Client: The target is a bacterial YafQ-family toxin from an addiction module. Its sequence: MLDIRYSSQFKKDIRRIKRQGKDLEKLREAISLLAQGEALPAHYLDHSLRGQWNKYREIHIDNDWLLIYRKTAKELLLVSTGSHSELFDR

The starting antibody Fv: VH: QVQLVQSGAEVKKPGASVKVSCKASGYDFLSGFSHWVRQAPGQGLEWMGRIDPTYGLTKYAPRLQDRVTMTRDTSTSTVYMELSSLRSEDTAVYYCARRANEGSGISYWGQGTTVTVSS VL: DVVMTQSPLSLPVTLGQPASISCKSSQSPPSYELFSSLNWFQQRPGQSPRRLIYEYSNRSSGVPDRFSGSGSGTDFTLKISRVEAEDVGVYYCMQILLSDRTFGQGTRLEIK

Modelled complex:
């Protein structure tokens, strides 16, 4: 199991997701799979971000609910989570 | 109102299988995981596993994973739990449960289904 | 694997007096703190369980304010400020760690 680290933005995003009434269990499941180092089911649509962000990856937790992460040999960094507009339209 | 209505009581012999259903109403069936929890007579609660109704993805308690199968039918908003190779120690009340809109975890519970395994 | 230990297992209480139930987890990894939670459930005789407390200290809708939850790390407590006859039953804690759920063994509350 990888050690999990949280960005300051991710901590803010979690508070927002809770206020929106989203099911954190869906996020917990995805993070459990990532921390175990297992291949993700295809429906997560796991892929690299483009350009200068290509060390980061994106998965789809549910319709219009994304998780941005980075993984090393020892750690899983959770960067941000939320809708496309919340993450990219600021 | 959120309701979880389970199928009726079952009496089974050792070695048989049982399949319990749980029909949901009053909420978005796809918005959260459904869980199964059992309780043997005079005993505490045992989490058996859960299913993501959107994708049919399951996670089972390790103690049961060789014998339990959970499925769902999105067209009827129903989840199923099947337990095979029944033993007398599987005699229990079986509950389905899911989260409420407030917070995470398990909040709404079905009425329970008694499964009796006897020779 | 996580083990949740409740104490006491049997709790006789005089009506109108306070009650306190302890729940201790064998594990609470710090790196998983945002994905940990602790819930409390009540099961009255002959009934399905119902949730009393979620995320350590939040009271579920319809739960009387005499119920309160507290604690952090590995040590958690459910308190009932004044026990009423309707509070008879078995109380369970449940820890959530990522996708895993573990119940405590239960505490039977009785009126003496």
């Amino acid at each position: 199991m990888l050690d999990i680290r949280y960005s300051s933005q991710f901590k803010k995003d979690i508070r927002r997701i809770k206020r929106q009434g989203k099911d954190l269990e869906k996020l917990r499941e995805a993070i459990s799979l990532l921390a175990q180092g297992e291949a993700l089911p295809a429906h997560y649509l796991d892929h690299s971000l483009r350009g200068q962000w290509n060390k980061y990856r994106e998965i789809h937790i549910d319709n219009d609910w994304l998780l941005i992460y980075r993984k090393t040999a020892k750690e899983l960094l959770l960067v941000s989570t939320g809708s496309h507009s919340e993450l990219f339209d600021r | 109102q959120v309701q979880l209505v389970q199928s009726g009581a079952e009496v089974k012999k050792p070695g048989a299988s049982v399949k319990v259903s749980c029909k949901a109403s009053g909420y978005d069936f796809l918005s959260g995981f459904s869980h199964w929890v059992r309780q043997a007579p005079g005993q505490g609660l045992e989490w058996m596993g859960r299913i993501d109704p959107t994708y049919g993805l399951t996670k089972y308690a390790p103690r049961l994973q060789d014998r339990v199968t959970m499925t769902r039918d999105t067209s009827t908003s129903t989840v199923y739990m099947e337990l095979s190779s029944l033993r007398s120690e599987d005699t229990a009340v079986y509950y389905c449960a899911r989260r409420a809109n407030e917070g995470s975890g398990i909040s709404y519970w079905g009425q329970g289904t008694t499964v009796t395994v006897s020779s | 694997d996580v083990v949740m230990t409740q104490s006491p297992l049997s709790l006789p209480v005089t009506l109108g007096q306070p009650a306190s139930i302890s729940c201790k987890s064998s594990q609470s990894p710090p790196s998983y703190e945002l994905f940990s939670s602790l819930n409390w459930f009540q099961q009255r005789p002959g009934q399905s369980p119902r949730r009393l407390i979620y995320e350590y200290s939040n009271r579920s809708s319809g739960v009387p304010d005499r119920f309160s939850g507290s604690g952090s790390g590995t040590d958690f407590t459910l308190k009932i400020s004044r026990v009423e006859a309707e509070d008879v039953g078995v109380y369970y804690c449940m820890q959530i760690l990522l996708s895993d759920r573990t119940f405590g063994q239960g505490t039977r509350l009785e009126i003496k």

Where is the site?

Consultant: It spans a target strand carrying Ile4 and Tyr6, nearby hydrophobic residues, and a charged stretch including Asp23, Glu25, Arg28 and Glu29. All structures and outcomes here are computed predictions about the interface, not measurements. Numbering is sequential along each chain, and antibody residues are always marked heavy-chain or light-chain.

Client: What happens to affinity with light-chain S31R, L34D and R101L?

Consultant: Predicted affinity falls. Light-chain Arg31 trades a backbone hydrogen bond to target Tyr6 for a salt bridge with Asp3. Light-chain Asp34 loses Phe10, and light-chain Leu101 loses the Glu25 salt bridge. Charge may suit the aromatic patch poorly, though no swap is isolated.

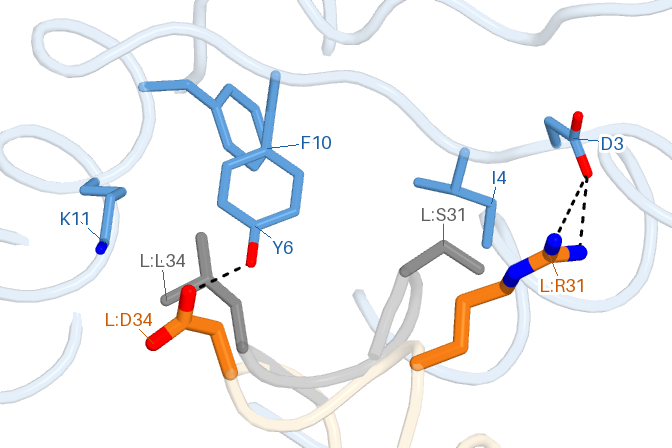
Light-chain L34D and S31R, with old side chains gray, new ones orange, and target Asp3, Tyr6 and Phe10 blue. Only one of the repeated predictions is pictured each time, with dashes for its possible hydrogen bonds; only those that persist from model to model count as bonds in the text.

Client: Do light-chain L34I and L98Y make the binder less sticky?

Consultant: Yes, less sticky in the prediction. Light-chain Ile34 exchanges target Tyr6 for Ile14, and light-chain Tyr98 reaches Met1 and Ser32. Light-chain Ser31 loses its backbone bond to Tyr6, which may help offset those gains.

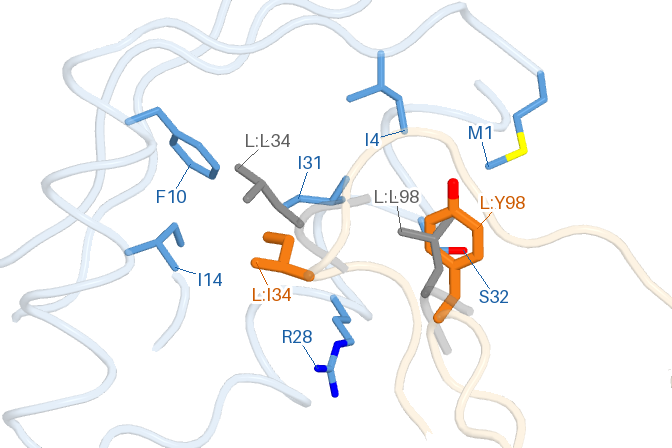
Light-chain L34I and L98Y with target Met1, Phe10, Ile14 and Ser32.

Client: Rate heavy-chain R99V with light-chain R101Y as positive, negative or null.

Consultant: Positive for predicted affinity, making this mutant the current lead. Light-chain Arg101 pairs with target Glu25 but sits near the like-charged Arg28, whereas tyrosine hydrogen-bonds to both. Relieving that repulsion plausibly outweighs the Asp23 salt bridge that heavy-chain Val99 gives up.

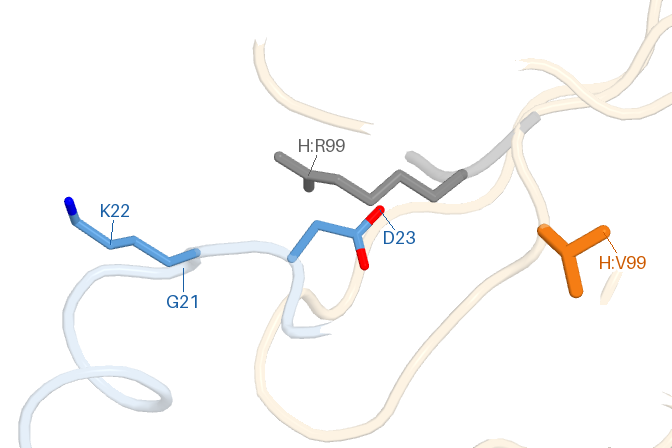
Heavy-chain R99V with target Gly21, Lys22 and Asp23.

Client: How does light-chain L98K with S99H rank against the current lead?

Consultant: Below it in modelled binding. Light-chain Leu98 rests against target Arg28, Ile31 and Ser32, while lysine finds no stable partner. Light-chain His99 touches Glu29 instead of bonding to Ser32, and the antibody shifts position.

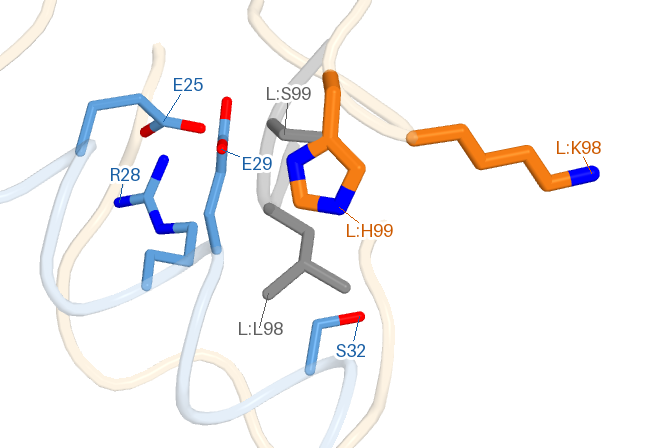
Light-chain L98K and S99H with target Arg28, Glu29 and Ser32, the old binder overlaid on the new pose.

Client: Do heavy-chain S31H and light-chain I96W favour binding or disfavour it?

Consultant: They strongly disfavour predicted binding. Heavy-chain His31 gains contacts along target Gly21 to Asp23, and light-chain Trp96 still meets Arg28. Light-chain Ser99 loses its bond to Ser32, but that hardly explains so large a drop.

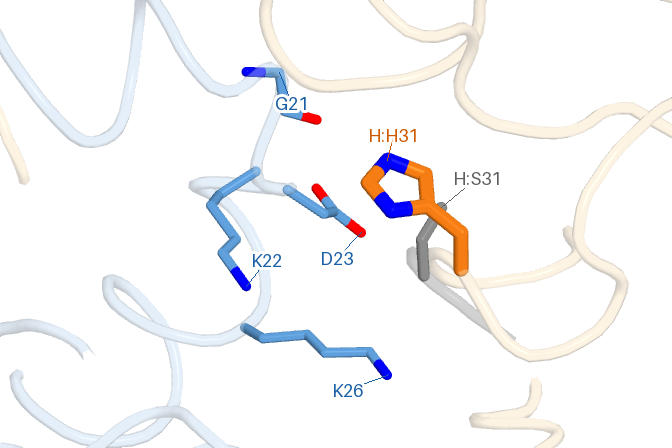
Heavy-chain S31H with target Gly21, Lys22, Asp23 and Lys26.

Client: Is the mutant with heavy-chain Y55F and light-chain S31L worse at binding?

Consultant: Yes, far worse as modelled. Heavy-chain Phe55 stays against target His43, but light-chain Leu31 loses serine's hydrogen bonds to Ile4 and Tyr6. Two heavy-chain bonds to Glu25 also disappear, suggesting a wider disturbance.

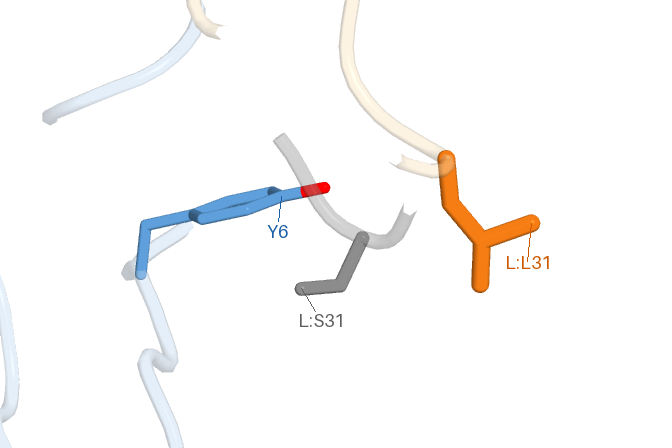
Light-chain S31L with target Tyr6, the old binder overlaid on the new pose.

Client: What happens to affinity with heavy-chain F33K and G103D?

Consultant: It is expected to fall. Heavy-chain Phe33 lies across target Glu25, Lys26 and Glu29, and lysine keeps only Glu29. Heavy-chain Asp103 makes no lasting contact. A broad ring seems more useful here than an added positive charge.

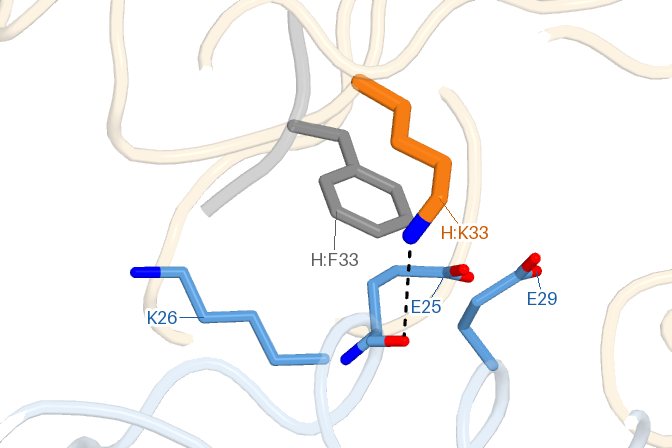
Heavy-chain F33K with target Glu25, Lys26 and Glu29.

Client: Is the binder less sticky with heavy-chain S31R and light-chain S31V?

Consultant: No, it is predicted to be about equally sticky. Light-chain Val31 replaces its strand hydrogen bonds with packing against target Ile4, while heavy-chain Arg31 bonds to the Gly21 backbone. Gains and losses may cancel, and neither swap is kept.

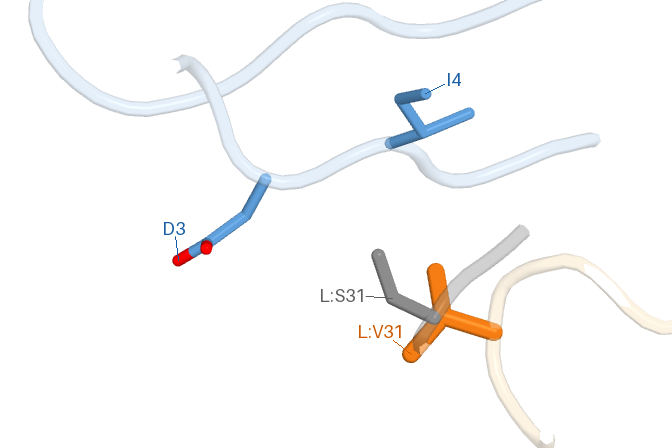
Light-chain S31V with target Asp3 and Ile4.

Client: How do you rate heavy-chain G103D with light-chain F35L?

Consultant: Most likely null for computed affinity, so the current lead stays. Light-chain Leu35 covers less than phenylalanine, but retains target Tyr6, Phe10 and Ile31 and adds a backbone bond to Arg28. Heavy-chain Asp103 again lacks a partner.

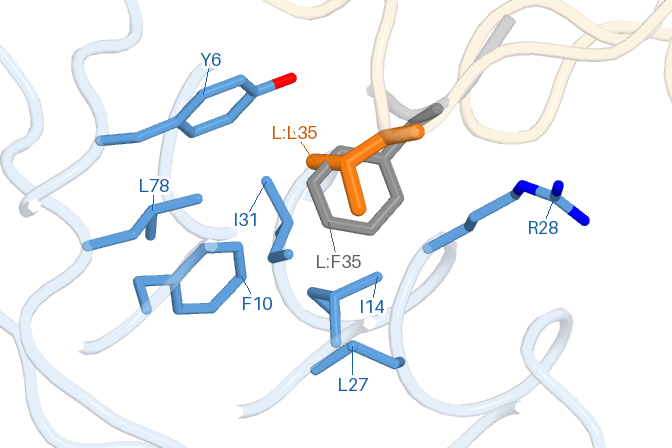
Light-chain F35L with target Tyr6, Phe10, Arg28 and Ile31.

Client: Where does light-chain F35S with I96V rank?

Consultant: Far below the current lead in predicted binding. Light-chain Ser35 only grazes target Tyr6, abandoning phenylalanine's broad hydrophobic contact, and light-chain Val96 scarcely reaches Arg28. Both side chains may be too small.

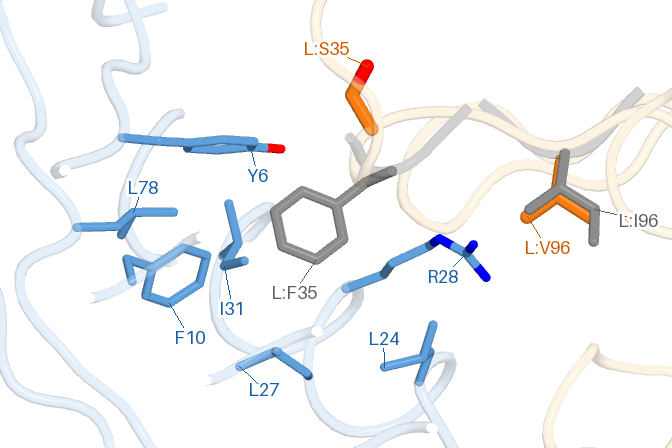
Light-chain F35S and I96V with target Tyr6, Phe10, Arg28 and Ile31.

Client: Do heavy-chain V99E and light-chain Y32N favour binding?

Consultant: They heavily disfavour it in the prediction, which yields no reliable bound arrangement. In the current lead, light-chain Tyr32 contacts target Met1 and Ile4, and heavy-chain Val99 lies near Asp23 and Glu25. Lost packing and acid repulsion are possible causes.

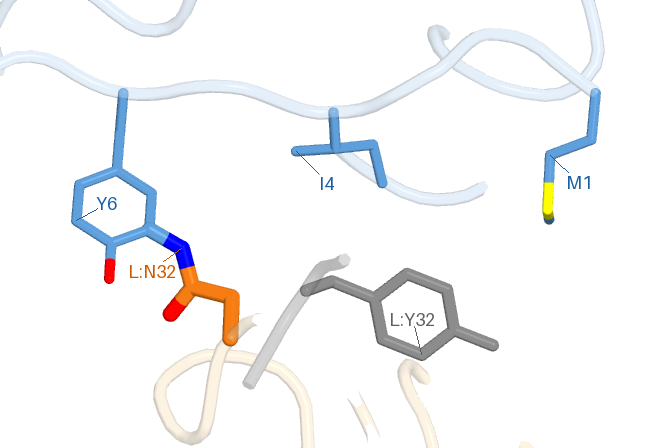
Light-chain Y32N with target Met1, Ile4 and Tyr6.

Client: Is heavy-chain E102M with light-chain F35P worse at binding?

Consultant: Yes, far worse by prediction, and its placement is too uncertain to read contacts. Heavy-chain Glu102 touches target Lys18 and Leu24 in the current lead. Proline removes the light-chain ring from the hydrophobic patch and may distort its loop.

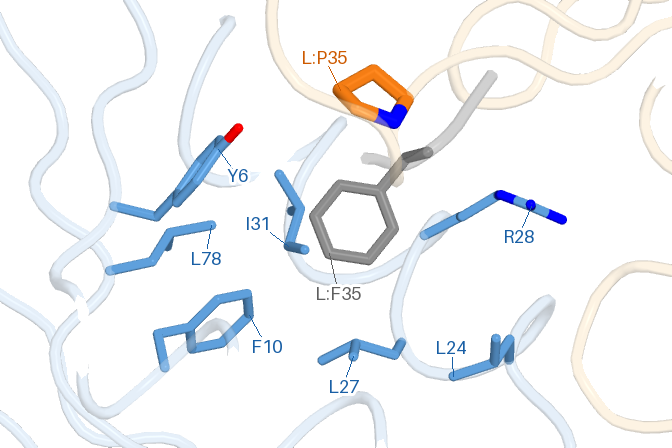
Light-chain F35P with target Tyr6, Phe10, Leu27 and Ile31.

Client: What do heavy-chain Y55H and light-chain S31Q do to affinity?

Consultant: Predicted affinity rises, and this becomes the current lead. Heavy-chain His55 keeps the packing against target His43 and adds a hydrogen bond to it. Light-chain Gln31 preserves the bonds to Ile4 and Tyr6. Either swap could contribute.

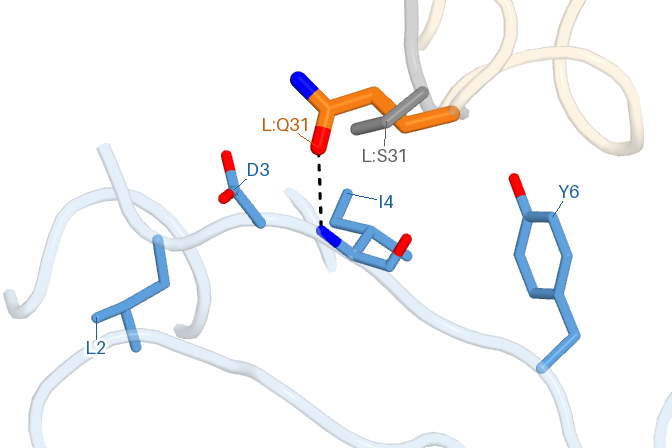
Light-chain S31Q with target Asp3, Ile4 and Tyr6.

Client: Does heavy-chain V99R with light-chain F35L and S99V make it less sticky?

Consultant: No, stickier as modelled, and all three carry forward. Heavy-chain Arg99 regains its salt bridge to target Asp23 and its bond to the Gly21 backbone. Light-chain Leu35 covers a smaller patch of Ile4, Tyr6 and Ile31, with a backbone bond to Arg28. Light-chain Val99 trades a hydrogen bond to Ser32 for packing against Arg28 and Ser32.

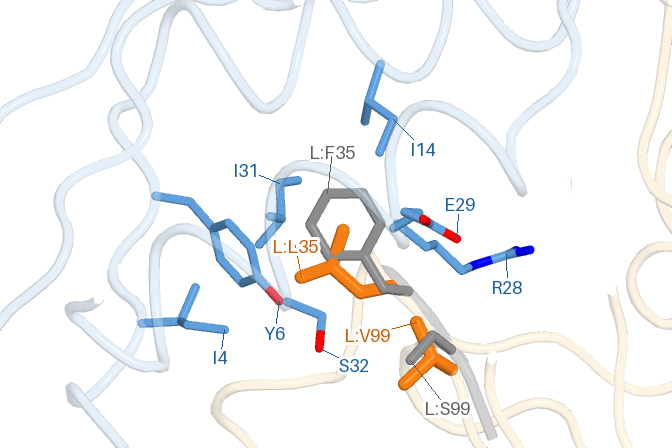
Light-chain F35L and S99V with target Ile4, Tyr6, Arg28, Ile31 and Ser32.

Client: Rate heavy-chain L30T, E102S and G103D for affinity.

Consultant: Most likely null, by prediction, so none is kept. These positions at most brush the target before and after, which probably explains the indifference.

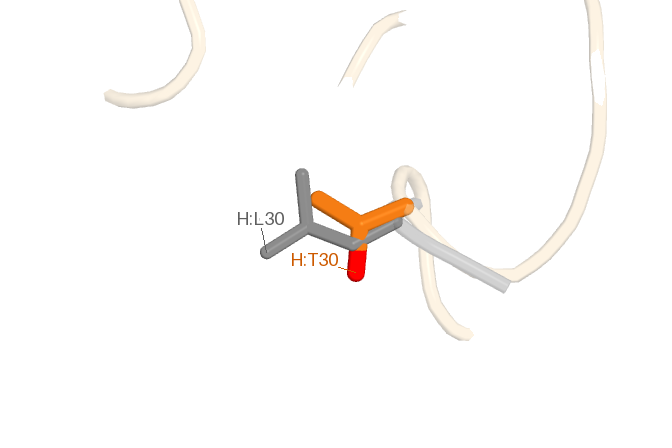
Heavy-chain L30T, with no target residue close enough to draw.

Client: How do heavy-chain L30T and E102S rank on their own?

Consultant: About level with the current lead in computed binding, so it stands. Neither new side chain holds a contact, and the comparison suggests heavy-chain G103D matters little here.

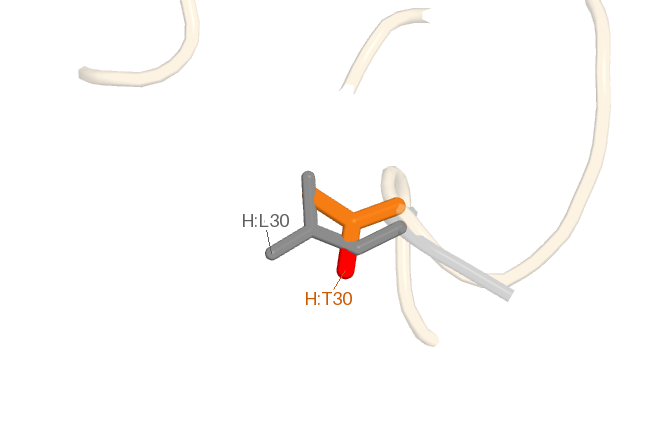
Heavy-chain L30T, with no target residue in drawing range.

Client: Do heavy-chain H55Y and G105N with light-chain V99T favour binding or disfavour it?

Consultant: Neither, the prediction suggests, and they are not kept. Heavy-chain Tyr55 loses the hydrogen bond to target His43 but still touches it, heavy-chain Asn105 has no partner, and light-chain Thr99 retains only Arg28. The His43 bond therefore looks dispensable.

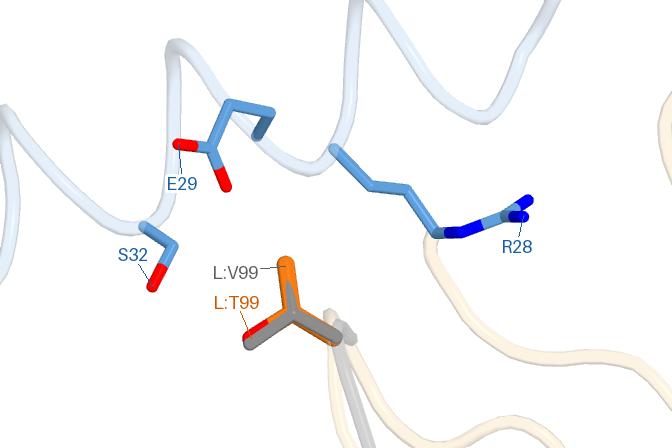
Light-chain V99T with target Arg28, Glu29 and Ser32.

Client: Which design is best overall?

Consultant: The mutant carrying heavy-chain Y55H and light-chain S31Q, F35L, S99V and R101Y, with heavy-chain Arg99 restored. Its predicted binding is far better than the start's, and its interface is confidently modelled. Its sequence: VH: QVQLVQSGAEVKKPGASVKVSCKASGYDFLSGFSHWVRQAPGQGLEWMGRIDPTHGLTKYAPRLQDRVTMTRDTSTSTVYMELSSLRSEDTAVYYCARRANEGSGISYWGQGTTVTVSS VL: DVVMTQSPLSLPVTLGQPASISCKSSQSPPQYELLSSLNWFQQRPGQSPRRLIYEYSNRSSGVPDRFSGSGSGTDFTLKISRVEAEDVGVYYCMQILLVDYTFGQGTRLEIK

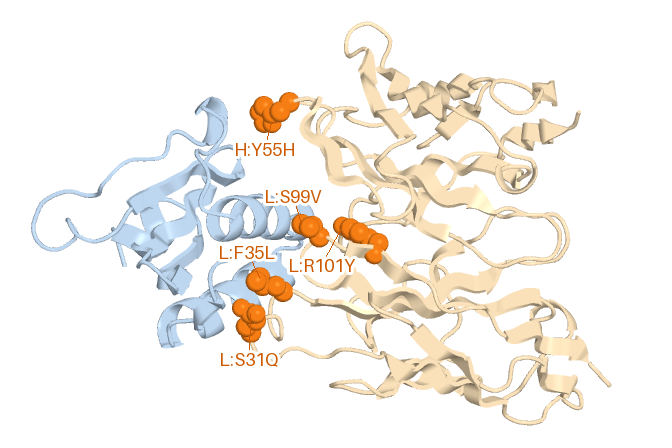
The final complex, with the target pale blue, the binder pale orange and side chains that differ from the start as orange spheres.

Client: What does this target want from a binder?

Consultant: The swaps come in groups, so individual preferences are inferences. On the strand and hydrophobic patch, the predictions favour light-chain Tyr32 and Leu34, with leucine or phenylalanine at light-chain 35. Serine or glutamine at light-chain 31 bonds to the strand, although valine is tolerated in one pairing.

Along the charged stretch, they favour heavy-chain Arg99 opposite target Asp23, heavy-chain Phe33 across Glu25, Lys26 and Glu29, and neutral, hydrogen-bonding light-chain Tyr101 at Glu25. Light-chain Ile96, Leu98 and Val99 supply aliphatic packing around Arg28. Heavy-chain Arg50 and light-chain Glu55 add salt bridges, but are never varied.

The predictions argue against serine or proline at light-chain 35, charge at light-chain 34 or 98, and losing the rings of heavy-chain Phe33 or light-chain Tyr32. They also caution against leucine at light-chain 31, tryptophan at light-chain 96, and an acid at heavy-chain 99 facing the target's own acids.